# Minibinder interface on an Actinomycetes short-subunit dehydrogenase

The target is a short-subunit dehydrogenase from Actinomycetes, and the binder is a 64-residue minibinder.

Target sequence: MTRPTALITGGAGGIGAATAVRLAARGHRVAIADIDAARGVELAERIGGLFLPADIASPEDNERTVAAAVAAFGRLDAVVLNAGVAGRCGFHDFSVAAYRETMAIDLDGAVYGMNACLPRLREQGGGSIAVVSSLAGLTPSPDPFYSAAKHALIGLVGSAALLYAADGVRVNAVCPGVTDTPLISAFRAELLGAGILAAEPDEIAACVEAVLESEGTGEAWVVQAGRPGTRVPRPDLPVAGVGAAGRHRPAGPPQP

Starting binder: MKKKIKMKDGLPNPVADSVDPDDLSPDARLIGTAKMDGKSIEIYENTDDDGNKVVVARVTPDDD

Folding the sequences together gives this model.
């Protein structure tokens, strides 16, 4: 019998780990990709899954990881792009190196993951991608470069969904609020002292699972402590001159 | 202009349920393991006869 298959990046901790546990419990063959081999191997053994060591900021590691999951499982039904870090600097302590490190993980890693998996999902006739963004991808955040990267992920999800909908590939974003994971460890006491509710990672993972199974594409879903995930409305800003048919009419093929 | 993904040009061929160890190149590298559905799975980065990097699975029965 063919069990559904899943690949989860950033899968050794936090939301990624909770998602891996949940999908495995639902009968998926699960591959987790992470730079943390010790936690990744331990989790993979516990859930009967596959661990793949990967630096998500490496295009080659993304390609190898997707190829390995396909080799192990024969196909990919679900992909969860979840790796991320808090911003390494802001405007008060700006460093080009720290800024680039943030963007390489939080934005470029998702770009490389999408690029590695989208052609394969198209070739196999469909699939579902969940990109873990953040509430900071939809609303202002005091972490500017984390927020910029997470906003950019919403744009990428929309564009990939548009380009691949005819291929049966769905691409959606999950935007968690504050979640009790290592990402917030340095600020956990301050956040709780201010009355901010932190979701358990499994609450977020439940939304990821629901989004992977939904029929929608190009959507962003918000999920916060004690609340089920809900779809955030997208702007409807028609291009000037497009009639009731609702389609943009480009002037012609792009010029070089 | 359709971008060719490097690993797509060397995409892993479907593998048999078991790969003979003698079919792995000397530079093959174990990159993952799993036990699933009564089988043991080993994933290698291998080099095919044309010199391309490929990913292959070795699958053996899990006898317990």
């Amino acid at each position: 019998m063919t069990r559904p298959t899943a690949l989860i990046t950033g899968g050794a901790g936090g939301i990624g780990a909770a998602t891996a546990v949940r999908l495995a419990a639902r009968g998926h063959r699960v591959a987790i990709a992470d730079i943390d081999a010790a936690r990744g191997v331990e989790l993979a053994e516990r859930i009967g899954g596959l661990f793949l060591p990967a630096d998500i900021a490496s295009p080659e590691d993304n390609e190898r990881t997707v190829a390995a999951a396909v080799a192990a499982f024969g196909r990919l039904d679900a992909v969860v792009l979840n790796a991320g870090v808090a911003g390494r600097c802001g405007f008060h302590d700006f460093s080009v190196a720290a800024y680039r490190e943030t963007m390489a993980i939080d934005l470029d890693g998702a770009v490389y993951g999408m690029n590695a998996c989208l052609p394969r999902l198209r070739e196999q006739g469909g699939g579902s991608i969940a990109v873990v963004s953040s509430l900071a991808g939809l609303t202002p955040s005091p972490d500017p470069f984390y927020s910029a990267a997470k906003h950019a992920l919403i744009g990428l999800v929309g564009s990939a969904a548009l380009l691949y909908a005819a291929d049966g590939v769905r691409v959606n974003a999950v935007c968690p609020g504050v979640t009790d994971t290592p990402l917030i460890s340095a600020f956990r006491a301050e956040l709780l002292g201010a009355g901010i509710l932190a979701a358990e990672p499994d609450e977020i993972a439940a939304c990821v699972e629901a989004v992977l199974e939904s029929e929608g594409t190009g959507e962003a879903w918000v999920v916060q402590a004690g609340r089920p995930g809900t779809r955030v409305p997208r702007p409807d800003l028609p291009v000037a001159g497009v009639g009731a048919a609702g389609r943009h009419r480009p002037a012609g093929p792009p010029q070089p | 202009m359709k971008k060719k993904i490097k690993m797509k040009d060397g995409l892993p061929n479907p593998v048999a349920d078991s790969v003979d160890p003698d079919d792995l190149s000397p530079d093959a590298r174990l990159i993952g393991t799993a036990k699933m559905d009564g089988k043991s799975i080993e994933i290698y980065e291998n080099t095919d006869d044309d010199g391309n990097k490929v990913v292959v699975a070795r699958v053996t029965p899990d006898d317990d």

The target site centres on a helix running from Glu60 to Phe73, charged at one end and rich in alanine toward the other. Beside it lie the strand carrying Leu50 and Phe51, along with Arg3, Arg29 and Arg120.

All structures and binding effects here are computed, not measured. Each variant mutates the working design, the best binder so far, and is compared with it.

## The central helix and the binder's N-terminal loop

The sequence containing A34V and V55D is predicted to bind far more loosely. Beforehand, binder Ala34 rests on target Leu50, and Val55 on target Arg64, Ala67 and Ala68. The variant cannot be placed reliably. Burying a carboxylate against alanines is a plausible cost, but neither mutation is tested alone, and neither is kept.

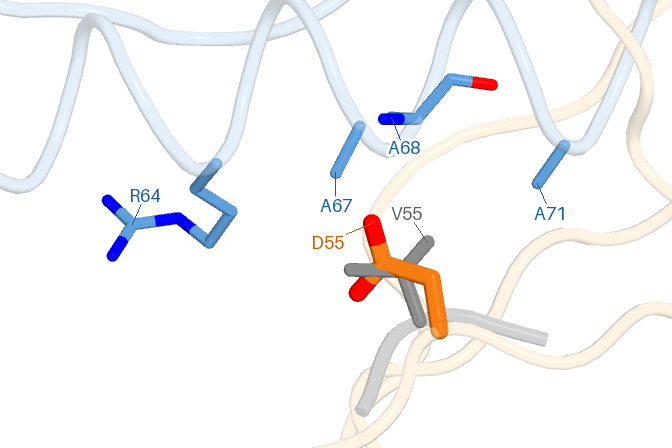
V55D overlaid on the earlier pose, with the old side chain gray, the new one orange, and target Arg64, Ala67, Ala68 and Ala71 blue. Only one of the repeated predictions is pictured each time, with dashes for its possible hydrogen bonds; only those that persist from model to model count as bonds in the text.

The V15D variant is expected to keep about the same affinity. Binder Val15 only grazes target Ala71, and aspartate finds no lasting partner, so little seems lost or gained. Valine stays.

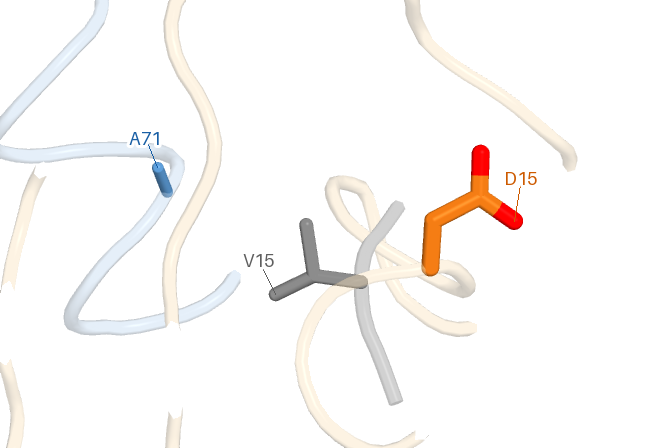
V15D beside target Ala71.

Modelled binding after N13F and P14A is stronger, and both enter the working design. Neither original loop residue holds the target steadily. Phe13 now lies against target Glu60, Glu63, Arg64 and Ala67, and its backbone hydrogen-bonds to target Arg120. An aromatic ring can cover the aliphatic stems of charged residues, which may explain the gain. Ala14 makes no lasting contact but could help by freeing the backbone.

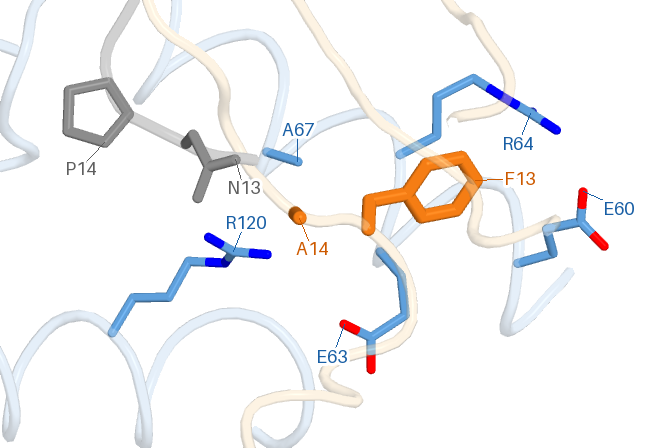
N13F and P14A with target Glu60, Glu63, Arg64, Ala67 and Arg120.

What A34T and V55I do together is boost predicted binding, and both are kept. Binder Thr34 retains the contact with target Leu50 and adds a hydrogen bond to the Gly49 backbone. Ile55 covers target Ala67 and Ala68 as valine does, perhaps more snugly. Either mutation could be responsible.

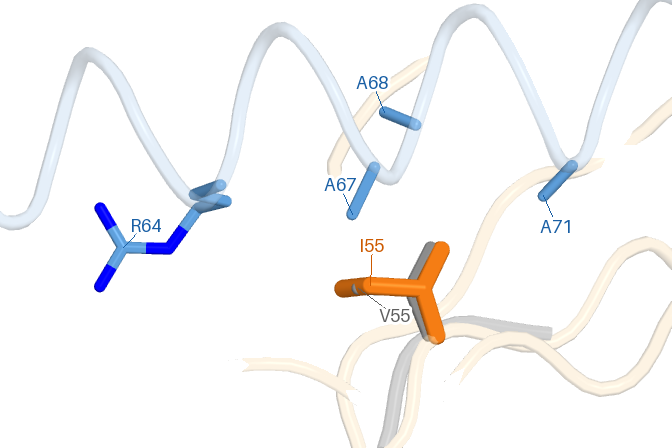
V55I with target Arg64, Ala67, Ala68 and Ala71.

The mutant with K2N and P12Y looks like a large step backward in the predictions and is dropped. In the working design, Lys2 has no stable partner and Pro12 leans on target Glu63. Losing proline may unsettle the loop, but no dependable complex emerges to show the cause.

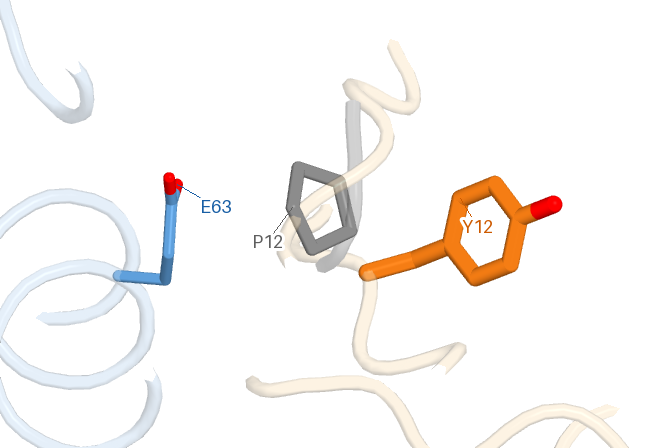
P12Y overlaid on the earlier pose, near target Glu63.

With K2R, the binder is predicted to hold the target much as before. Neither lysine nor arginine engages the target steadily here, and the charge is unchanged. Lysine stays.

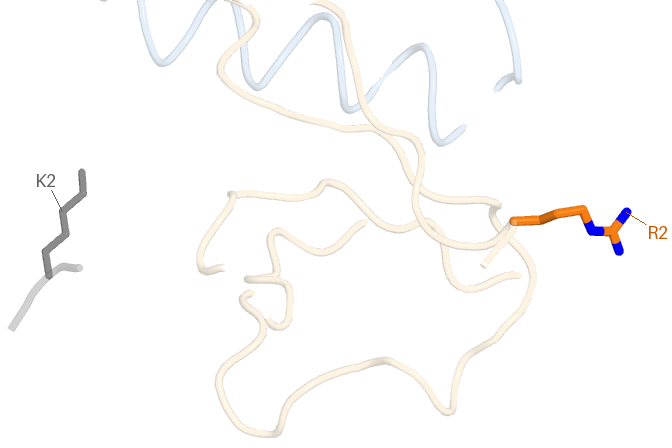
K2R, with no target residue close enough to draw.

The sequence containing F13D and M36R binds far more loosely in the model and is set aside. It has no trustworthy pose, but the old contacts suggest repulsion at both positions. Aspartate replaces the ring beside target Glu60 and Glu63, while arginine replaces a methionine nestled against target Arg29, Gly49 and Phe73.

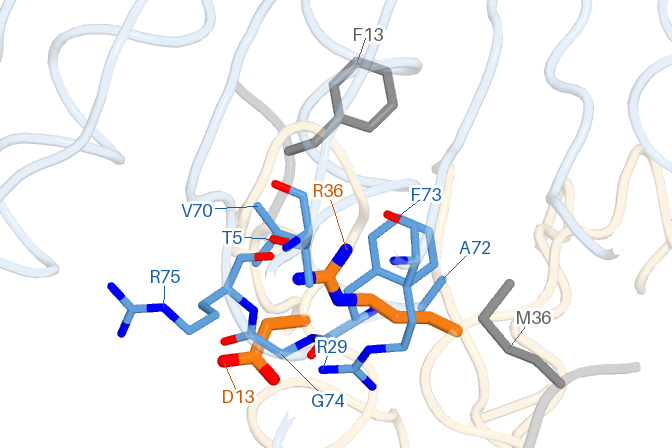
M36R and F13D overlaid on the earlier pose, with target residues including Arg29, Phe73 and Arg75.

The K3F variant is expected to gain affinity and becomes the working design. Binder Lys3 has no steady contact, whereas Phe3 sits on target Glu60, Glu63 and Arg64, with a backbone hydrogen bond to Arg120. The pose shifts: binder Phe13 leaves that patch, and Ile5 settles onto target Ala67, Val70 and Ala71. The patch again takes a phenylalanine, suggesting that it suits a ring.

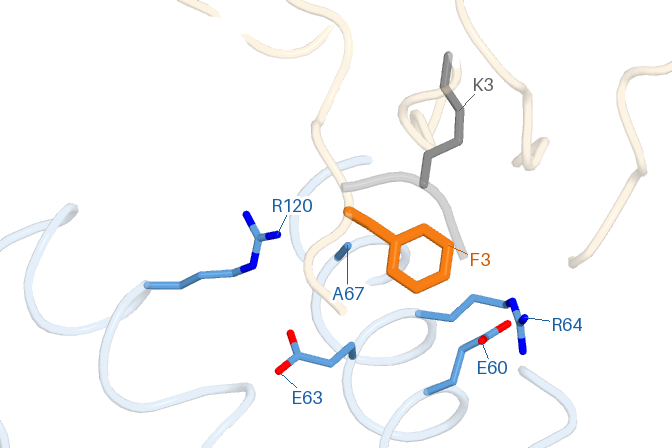
K3F with target Glu60, Glu63, Arg64, Ala67 and Arg120.

## Target Arg29 and the two ends of the helix

Computed binding after V15D, made on this working design, is stronger, and the mutation is kept. Binder Val15 touches target Gly74, while Asp15 forms a salt bridge with target Arg29. Elsewhere, binder Lys2 pairs with target Glu60 and Met7 reaches target Ala71. The same mutation is neutral in the starting design, so the shifted pose probably brings a positive partner within reach.

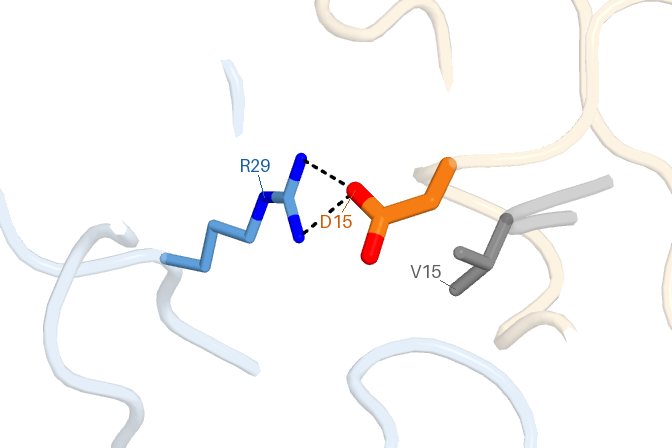
V15D with target Arg29.

The joint effect of A14D and T34A is to reduce predicted binding, so neither is adopted. Binder Ala14 touches target Arg29 and shares a backbone hydrogen bond with Ala72. Asp14 does neither, and neighbouring Phe13 loses contacts with target Ala71 and Ala72. Ala34 stays on target Leu50 but gives up the hydrogen bond to Gly49. Either loss could contribute.

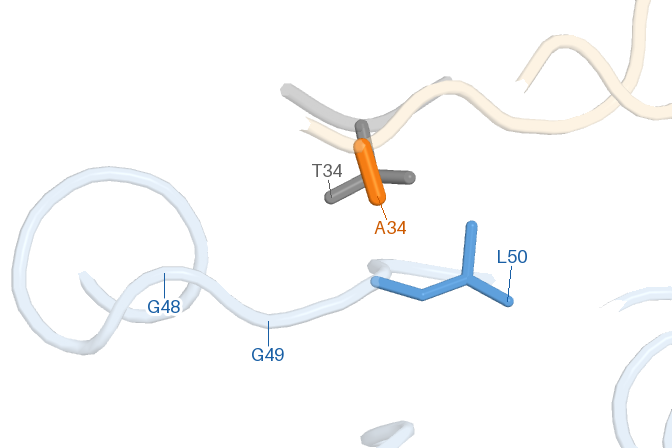
T34A with target Gly48, Gly49 and Leu50.

The mutant with K2Y and K53R looks like a major setback for computed binding and is discarded. Both original lysines form salt bridges with target Glu60. Tyrosine removes one charge and arginine reshapes the other, which may disrupt that pairing, though the variant's placement is too uncertain to tell.

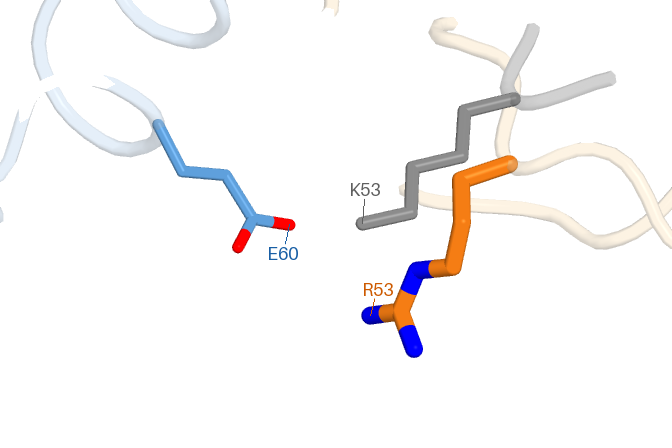
K53R with target Glu60.

With A14Y and T34Q, the binder is expected to bind far less avidly, and the pair is not kept. No credible bound arrangement results. Binder Ala14 sits at target Arg29 and Ala72, and Thr34 at target Gly49 and Leu50. Both approach the target backbone closely, so larger side chains may not fit.

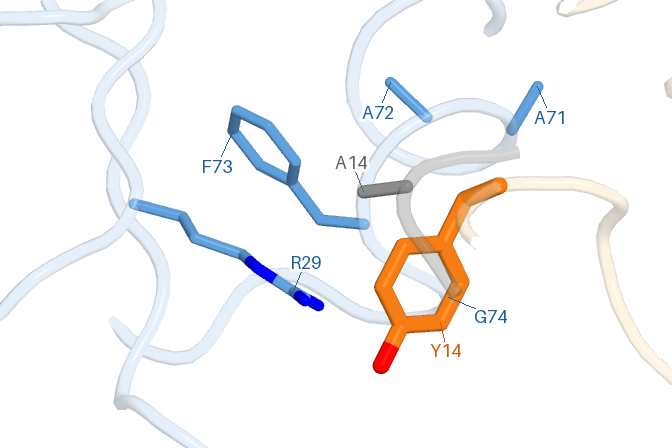
A14Y overlaid on the earlier pose, with target Arg29 and Ala71 through Gly74.

The sequence containing F13L and E45D is modelled as binding more loosely, leaving the working design unchanged. Binder Phe13 lies against target Ala71 and Ala72 and makes backbone hydrogen bonds to both, while Leu13 merely brushes Ala71. The ring may help seat the loop. Asp45 preserves the salt bridge to target Arg64, but binder Lys53 loses its bridge to target Glu60, so the cost may be shared.

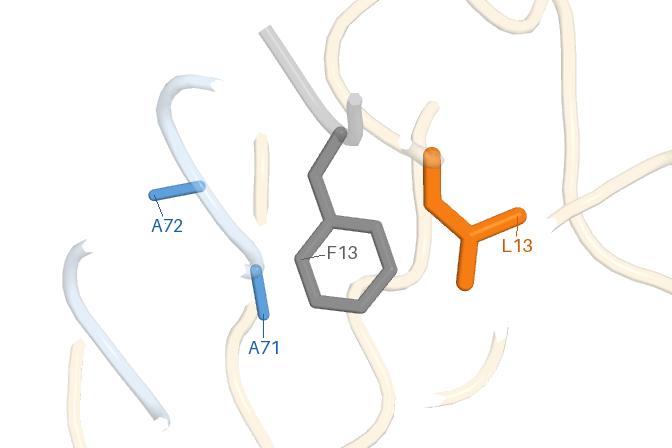
F13L with target Ala71 and Ala72.

## The strand edge and the helix flanks

The variant with M36R and D37R is predicted to lose much affinity and is rejected. Binder Met36 contacts target Arg29, Gly49 and Phe73, whereas Arg36 retains only Arg29, a like charge. Asp37 forms salt bridges with target Arg3 and Arg29, and Arg37 finds no stable partner. Positive charge appears poorly suited to this basic patch.

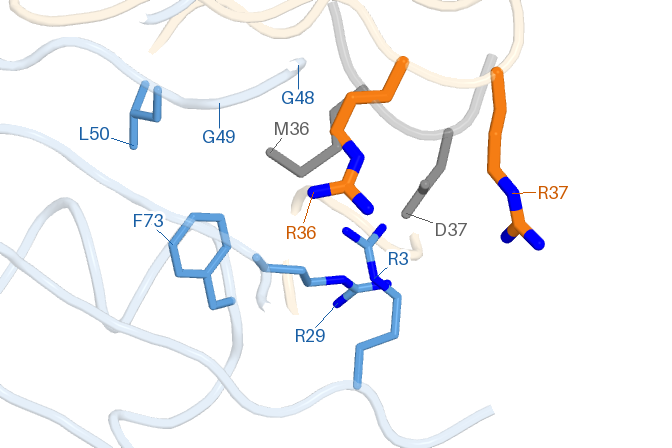
M36R and D37R with target residues including Arg3, Arg29, Gly49 and Phe73.

Predicted binding after I5Y and I43W is far weaker, so both isoleucines stay. Binder Ile5 covers target Ala67, Val70 and Ala71, and Ile43 meets target Leu50. Bulky rings may crowd these spots, but there is no reliable structure to confirm it.

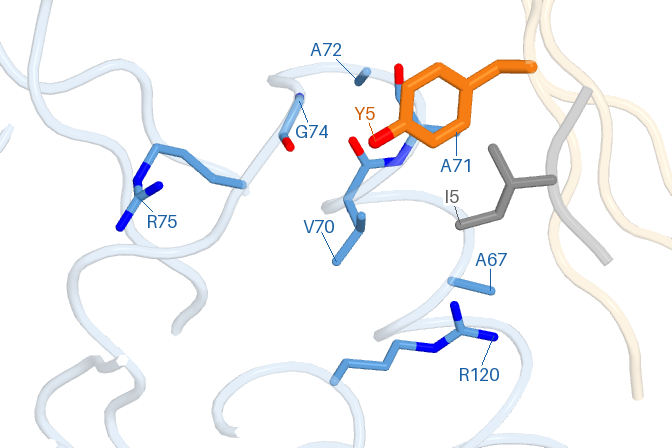
I5Y overlaid on the earlier pose, with target residues including Ala67, Val70 and Ala71.

What T34A and S40T do is strengthen modelled binding, and both are carried forward. Ala34 keeps the contact with target Leu50 and loses the hydrogen bond to Gly49. Binder position 40 has no steady contact either way. Meanwhile, binder Thr33 gains a backbone hydrogen bond with target Phe51, and Met36 reaches target Gly48. Closer strand pairing may outweigh the lost bond. Neither mutation is isolated, but the result points to A14D as the likelier liability in the earlier T34A variant.

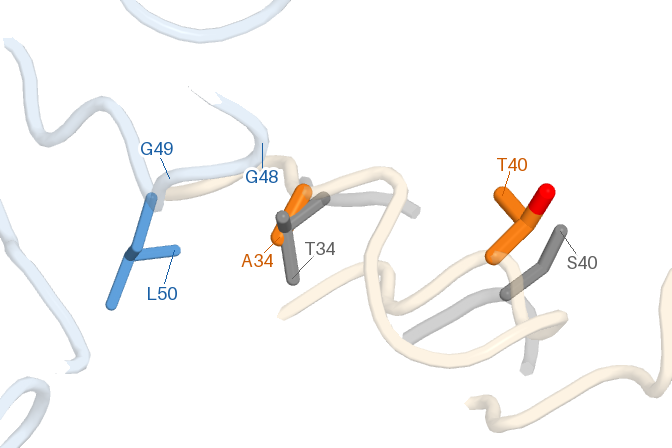
T34A and S40T with target Gly48, Gly49 and Leu50.

The P12D mutant looks like a big step backward in predicted binding, and proline stays. Binder Pro12 rests on target Phe73 and Gly74. Asp12 instead forms a salt bridge with target Arg29, while Phe13 loses its backbone hydrogen bonds to target Ala71 and Ala72. The new charge pair apparently cannot make up for unseating the loop.

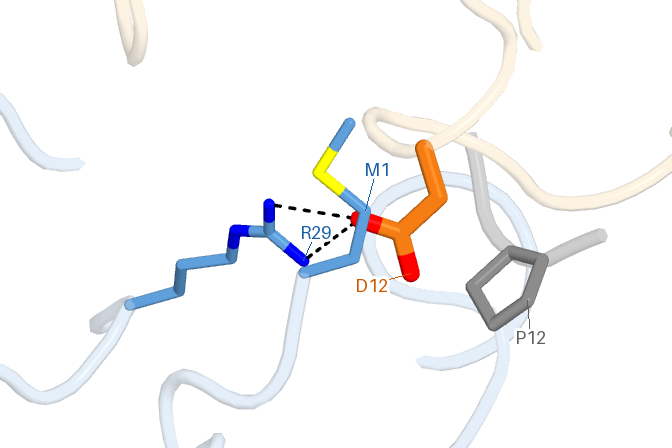
P12D with target Met1 and Arg29.

With M7V and K53E, the binder is computed to bind far less avidly, and neither is kept. Val7 scarcely reaches target Ala71, which methionine covers. Glu53 turns a salt bridge with target Glu60 into a likely repulsion. Binder Phe13 again loses its backbone bonds, so several effects may add up.

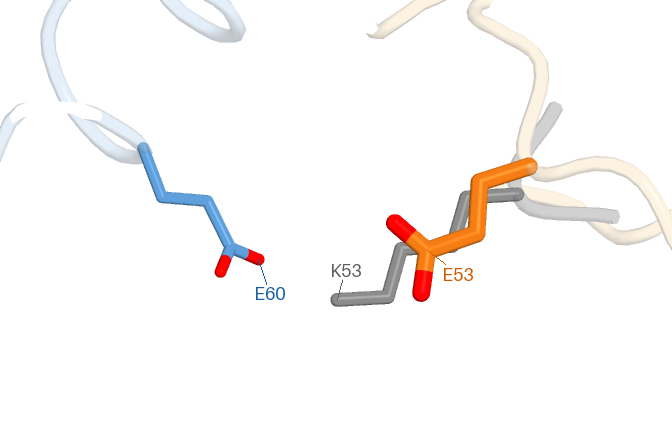
K53E with target Glu60.

## What the target wants from a binder

The best design overall is the variant that adds T34A and S40T, and it is predicted to bind far better than the start. It carries K3F, N13F, P14A, V15D, S40T and V55I, with position 34 back at alanine.

Final binder: MKFKIKMKDGLPFADADSVDPDDLSPDARLIGTAKMDGKTIEIYENTDDDGNKVIVARVTPDDD

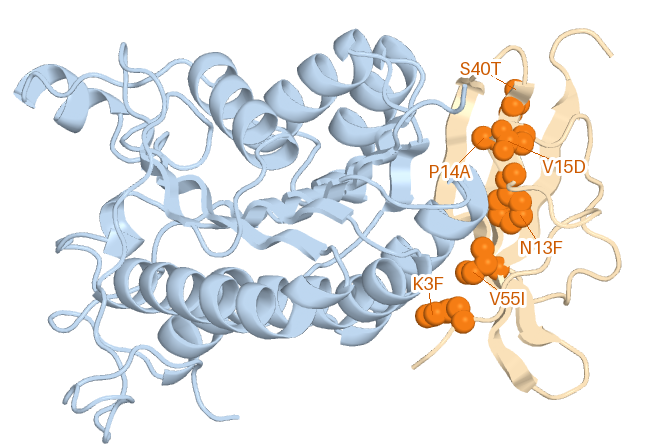
The final complex, with the target pale blue, the binder pale orange and side chains that differ from the start as orange spheres.

Along the helix, the predictions favor nonpolar cover: binder Phe3 over target Glu63, Arg64 and Ala67, and binder Ile5 and Met7 on target Ala71. At the helix end, they favor binder Pro12, Phe13 and a small residue at 14, a loop whose backbone bonds to target Ala71 and Ala72. At the strand edge, they favor a small residue at binder position 34 and an aliphatic one at 43 against target Leu50, with methionine at 36 and the Thr33 backbone paired to target Phe51.

The preferred charges complement the target: acidic binder residues at 15 and 37 for the Arg29 and Arg3 patch, glutamate at 45 for Arg64, and lysine at 53 for Glu60. Mostly on the evidence of paired mutations, the predictions disfavor arginine at 36 and 37, acids at 53 or 55, and much bulkier side chains at 5, 14, 34 or 43. They also disfavor a salt bridge gained at the expense of the loop's backbone hydrogen bonds.